Designing an antibody Fv against a DUF1330 protein

The target is a DUF1330 domain-containing protein from Actinomycetes: MAARDDSQNDHLLCCLLWAREGRLQDLHDYEDAVLAFLPDHGAEVSLRVFGDGTETDPVEVQLLRFPDPRAVEVFVADPRRGALSGERERAVARTVTFPVTVPAARGAGVAGS

The starting Fv, numbered sequentially along each chain, is: VH: QVQLQESGPGLVKPSETLSLTCTVSGFSVGSKDWHWVRQAPGKGLEWLGVINYLFITLYNTPFTSRLTISVDTSKNQFSLKLSSVTAADTAVYYCARLYQGAFDHWGQGTLVTVSS VL: EIVLTQSPDFQSVTPKEKVTITCRASQSVSKYLHWYQQKPDQSPKLLIKHASKLESGIPSRFSGSGSGTDFTLTINSLEAEDAATYYCQQASSMPFTFGQGTKLEIK

Every structure here is modeled, and every verdict on binding is a prediction drawn from those models, not a measurement.

True or false: heavy Q100->W, in CDR-H3 of a starting design that cannot be placed reliably on the target, weakens binding. False: predicted binding strengthens, and this mutant becomes the incumbent, the design that further mutations build on. The backbone of heavy W100 hydrogen-bonds to target S85, and the residue rests against G86 and E87 in the same helix. That packing may help settle the loop in this background.

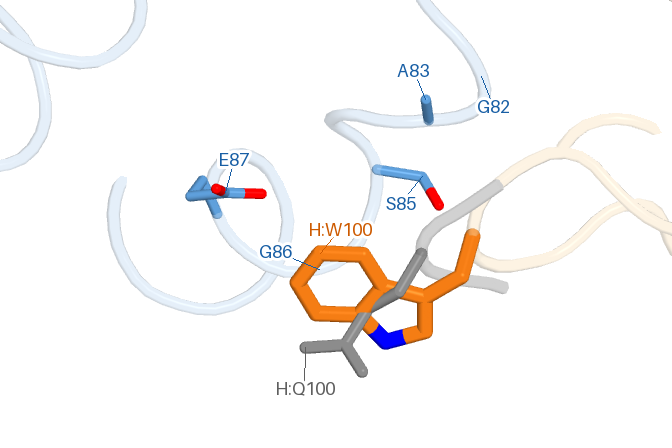
Heavy Q100->W beside target S85, G86 and E87, with the old side chain gray, the new one orange and target residues blue. These views use one predicted model apiece and draw its polar contacts as dashes; the text goes by what most predictions agree on, which may be fewer bonds.

Heavy L54 in CDR-H2 lies against target V76 and T95. Can you order L54->D without worrying about losing binding? No, predicted binding drops sharply. The mutant has no dependable pose, plausibly because a charged carboxylate is a poor partner for these largely nonpolar side chains.

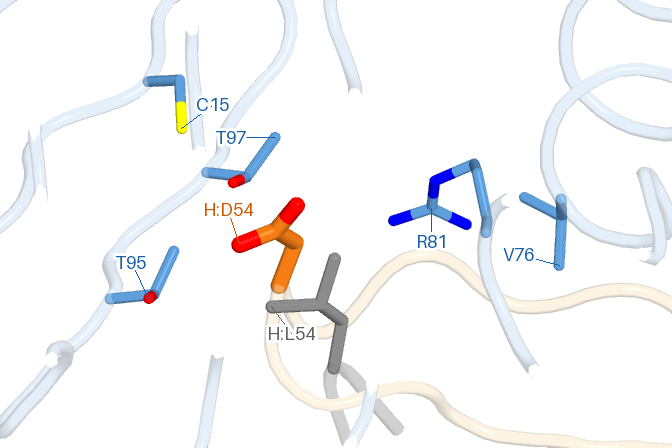
Heavy L54->D with target V76 and T95.

Heavy G101 in CDR-H3 shares a backbone hydrogen bond with target G82, while light M94 in CDR-L3 leans on target P79. Would dropping heavy G101->Y plus light M94->E from your panel mean missing a better binder? No, computed binding declines steeply, and no reliable pose emerges. A ring may crowd the close backbone approach, and a charge may suit proline poorly, but the pair leaves these effects unseparated.

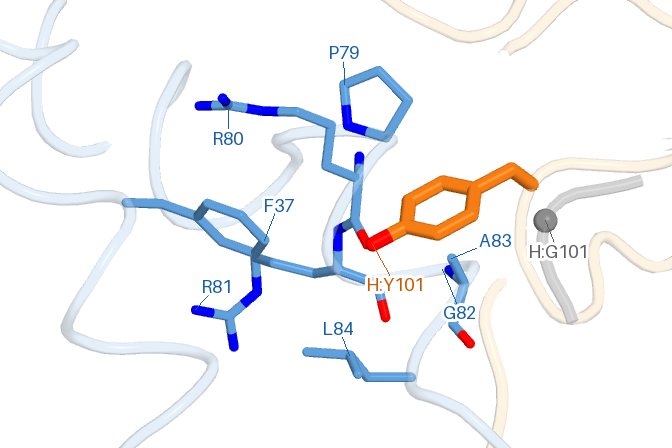
Heavy G101->Y laid onto the incumbent's pose, near target P79, G82 and A83.

True or false: heavy L98->D, at a CDR-H3 residue that only grazes target G82, makes a weaker binder. True, it is predicted to be much weaker, with no trustworthy placement. So faint a contact hardly explains the loss; perhaps a negative charge is costly at the base of this loop.

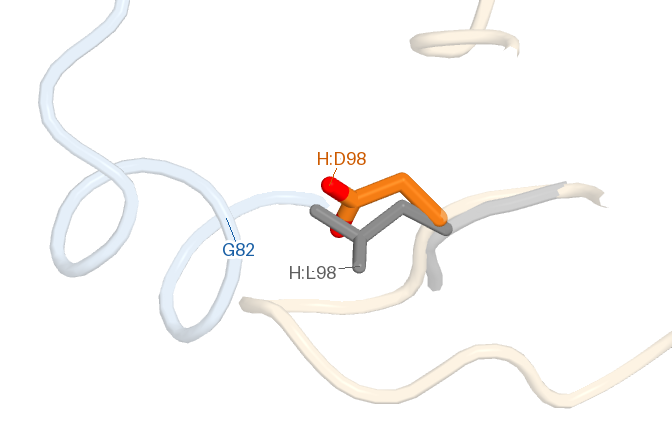
Heavy L98->D laid onto the incumbent's pose, with target G82.

Light F96 in CDR-L3 sits against target P79. Is F96->L safe to order? Yes, predicted binding improves greatly, and this mutant is the new incumbent. Leucine keeps the proline contact, and heavy L98 now packs against target G82. A smaller, still hydrophobic side chain may let the target seat more closely.

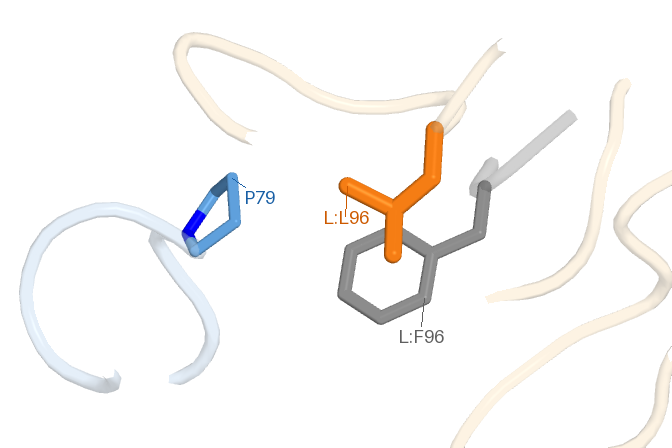
Light F96->L next to target P79.

Heavy N52 in CDR-H2 hydrogen-bonds to the backbone of target V76, and heavy W100 meets target S85, G86 and E87. Would you miss a better binder by skipping heavy N52->Q with W100->D? No, modeled binding falls a long way, and the pose becomes uncertain. The longer glutamine might spoil the hydrogen bond, or losing the ring might matter; this mutant alone cannot say which.

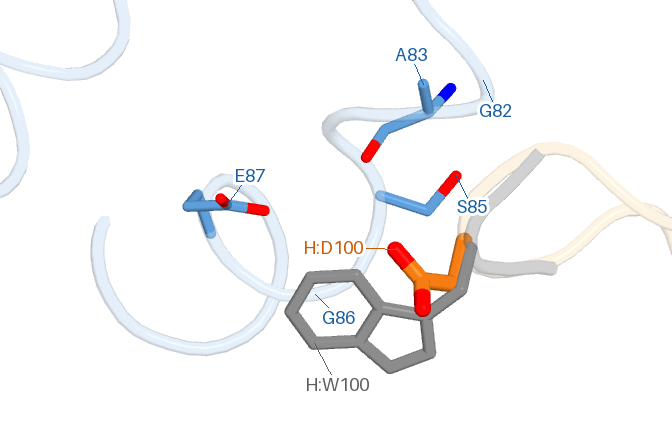
Heavy W100->D with target G82, S85, G86 and E87.

True or false: heavy G101->S, at the glycine bonded to the backbone of target G82, weakens binding. True, and the predicted loss is large. The bond survives and serine contacts target G82 and A83, but packing disappears between heavy L98 and target G82, heavy Y99 and target G86, and light H50 and target A83. Even a small side chain seems to wedge the surfaces apart.

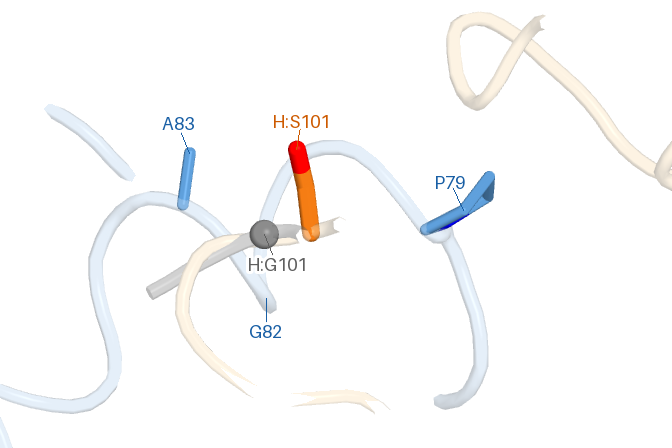
Heavy G101->S near target G82 and A83.

Light L96 rests on target P79. Can you order L96->G and expect to keep binding? No, binding is predicted to drop. Glycine makes no lasting target contact, and heavy L54 and I56 lose their packing on target V76 and E73, respectively. The position appears to prefer an intermediate size, with phenylalanine too bulky and glycine leaving a gap.

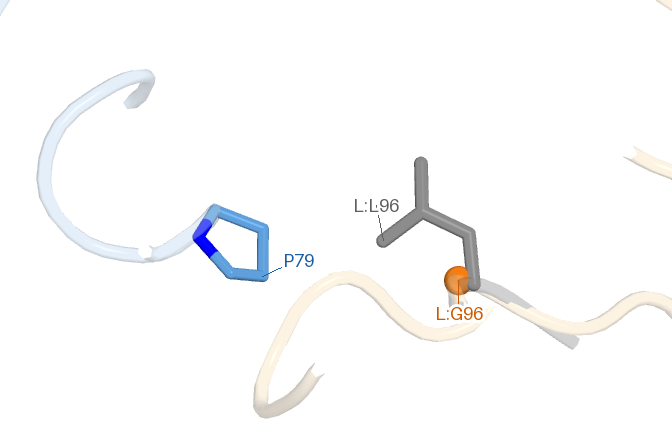
Light L96->G next to target P79.

Heavy S31 in CDR-H1 bonds through its backbone to target R88, as heavy W100 does to target S85 while covering G86 and E87. Would leaving out heavy S31->D plus W100->D cost you a better binder? No, predicted binding is about the same, so the incumbent stays. Both backbone bonds persist, and heavy D100 adds one to the backbone of target G82. Such bonds need no particular side chain, which may explain the tolerance. It also casts suspicion on heavy N52->Q in the earlier pair.

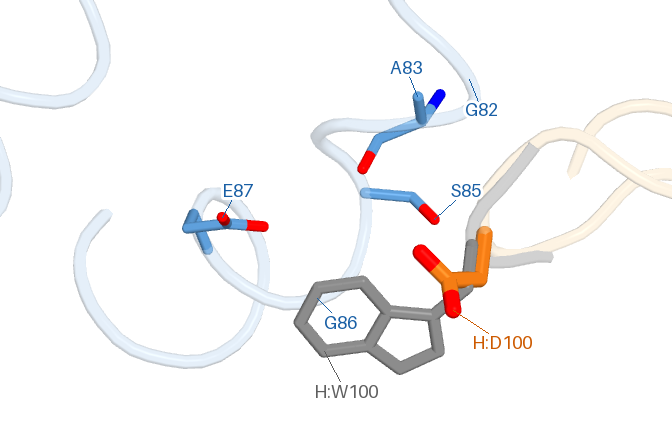
Heavy W100->D alongside target G82, S85 and G86.

Heavy N52 bonds to the backbone of target V76, and heavy Y99 in CDR-H3 lies along target S85, G86 and E89, hydrogen-bonding to the last. True or false: heavy N52->M with Y99->H makes a weaker binder. True, computed binding is far weaker. Methionine packs against target V76 and A77, histidine only brushes the tyrosine's partners, and heavy L54 loses target V76. The missing hydrogen bonds are a likely cause, though neither mutation is tested alone.

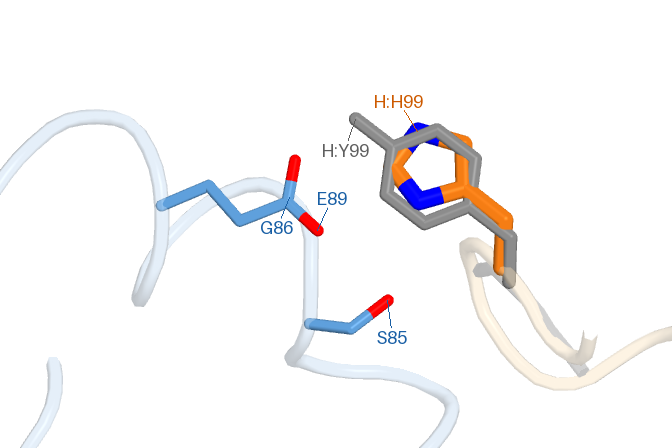
Heavy Y99->H with target S85, G86 and E89.

Can you safely order heavy W100->R, replacing the tryptophan that covers target G86 and E87? Yes, binding is expected to hold steady, and the incumbent is unchanged. Arginine keeps the backbone bond to target S85 and the G86 contact, and adds a backbone bond to target G82. Again, the main chain seems to do much of the work.

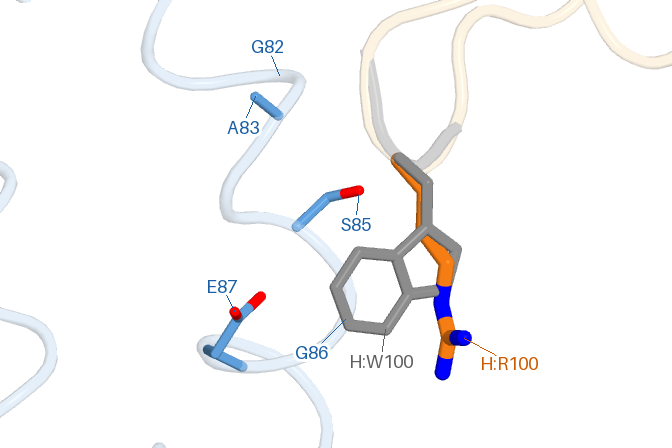
Heavy W100->R near target G82, S85 and G86.

Heavy L58 in CDR-H2 contacts target A77. If you cut L58->S from the panel, do you miss a better binder? No, it is predicted to bind about as well, and leucine stays. Serine scarcely reaches target A77, and heavy K32, L54 and I56 lose packing on target E89, V76 and E73, respectively. The contacts do not explain why this costs so little.

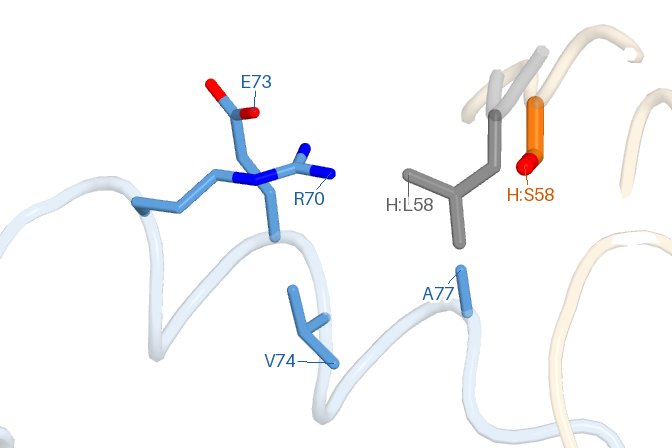
Heavy L58->S with target E73 and A77.

Heavy K32 in CDR-H1 packs against target E89 and forms a salt bridge with it, while light S93 in CDR-L3 skims target P79. True or false: heavy K32->Y with light S93->K weakens binding. False: modeled binding strengthens, and both mutations join the incumbent. Tyrosine lies against target E89 and hydrogen-bonds to it, while light K93 still only skims the proline. A rigid ring may suit this glutamate better than a flexible lysine, but the credit belongs to the pair.

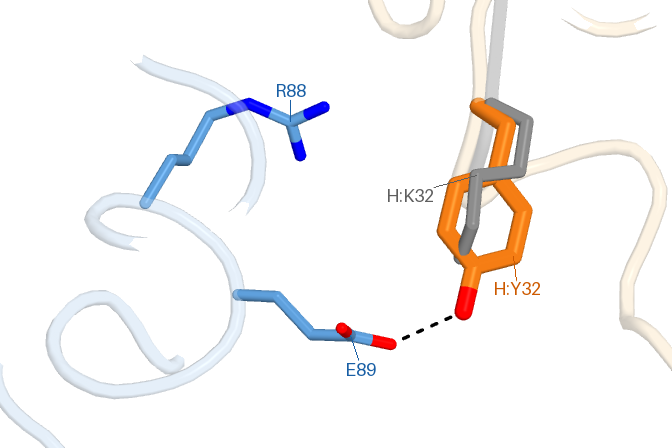
Heavy K32->Y beside target R88 and E89.

Heavy L58 and L98 rest on target A77 and G82, respectively. Can you order L58->Y with L98->Q without sacrificing binding? Yes, predicted binding holds level, though neither is carried forward. Tyrosine keeps target A77 and hydrogen-bonds to target R70, glutamine just grazes target P79, and heavy L54 loses target V76. Gains and losses may cancel, and heavy position 98 seems to accept a neutral amide more readily than a carboxylate.

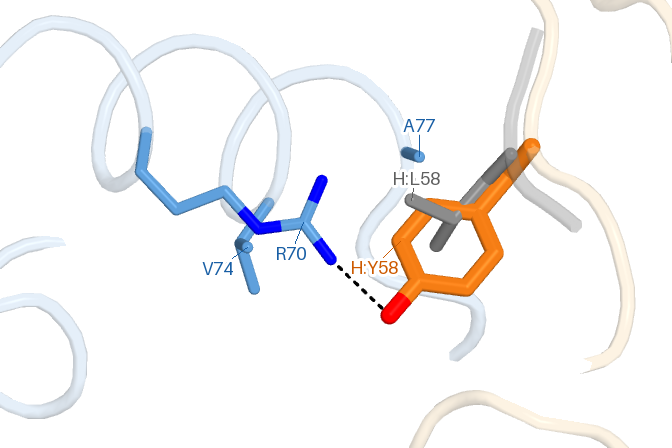
Heavy L58->Y with target R70 and A77.

Heavy Y53 in CDR-H2 hydrogen-bonds to target R81 and lies against target R88. Would passing over Y53->N mean missing a better binder? No, computed binding declines. Asparagine keeps the packing but loses the bond, probably because it lacks tyrosine's reach.

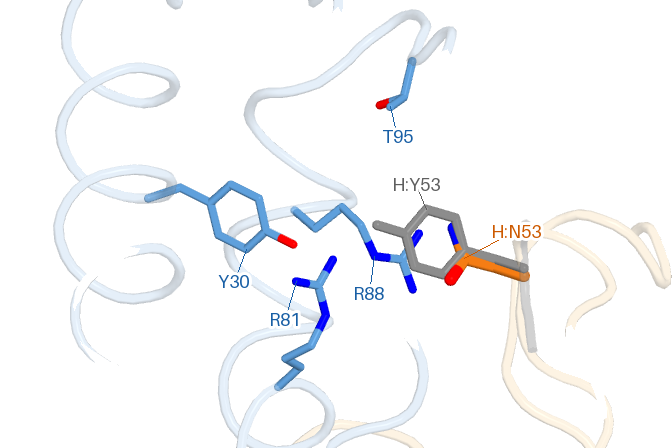
Heavy Y53->N near target R81 and R88.

In CDR-L3, light A91 and S92 both brush target P79 and R80, and light S92 also grazes target D78. True or false: light A91->D with S92->R makes a weaker binder. True, by a wide predicted margin. Aspartate's contacts remain faint, while arginine forms a salt bridge with target D40 but presses against the positively charged target R80. Repulsion may outweigh the bridge, or the aspartate may be poorly accommodated.

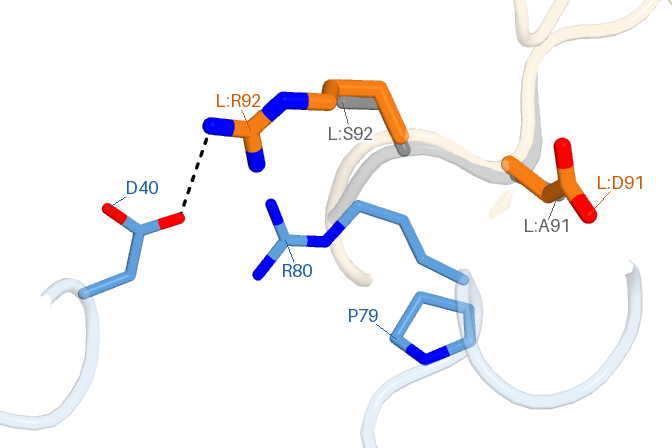
Light A91->D and S92->R with target D40, P79 and R80.

The best design overall carries heavy K32->Y and Q100->W with light S93->K and F96->L. It has a confidently modeled interface and is predicted to bind far better than the start: VH: QVQLQESGPGLVKPSETLSLTCTVSGFSVGSYDWHWVRQAPGKGLEWLGVINYLFITLYNTPFTSRLTISVDTSKNQFSLKLSSVTAADTAVYYCARLYWGAFDHWGQGTLVTVSS VL: EIVLTQSPDFQSVTPKEKVTITCRASQSVSKYLHWYQQKPDQSPKLLIKHASKLESGIPSRFSGSGSGTDFTLTINSLEAEDAATYYCQQASKMPLTFGQGTKLEIK

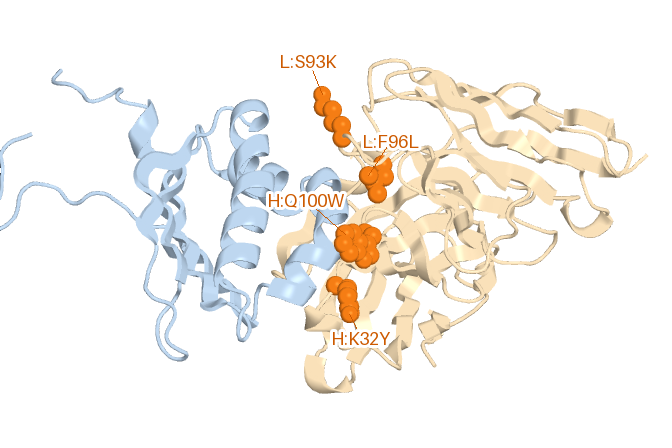
The whole final complex, with the target pale blue, the binder pale orange and side chains that differ from the start as orange spheres.

So what does this target want? The predictions favor a close fit along its helical stretch from P79 to E89. That means glycine at heavy 101, a backbone at heavy 100 placed to bond with target G82 and S85, and tyrosines at heavy 32 and 99 to meet target E89. Against target P79 they favor a medium-sized hydrophobic residue, leucine, at light 96, alongside light M94. In CDR-H2 they favor keeping heavy N52 for the backbone of target V76, heavy Y53 for its reach to target R81, and nonpolar heavy L54 for target V76 and T95.

Once light L96 is in place, the side chains at heavy 31, 58 and 100 appear to leave room for choice. The predictions argue against adding a side chain at heavy 101, placing aspartate at heavy 54 or 98, overfilling or emptying light 96, and putting the aspartate and arginine pair at light 91 and 92 beside target R80.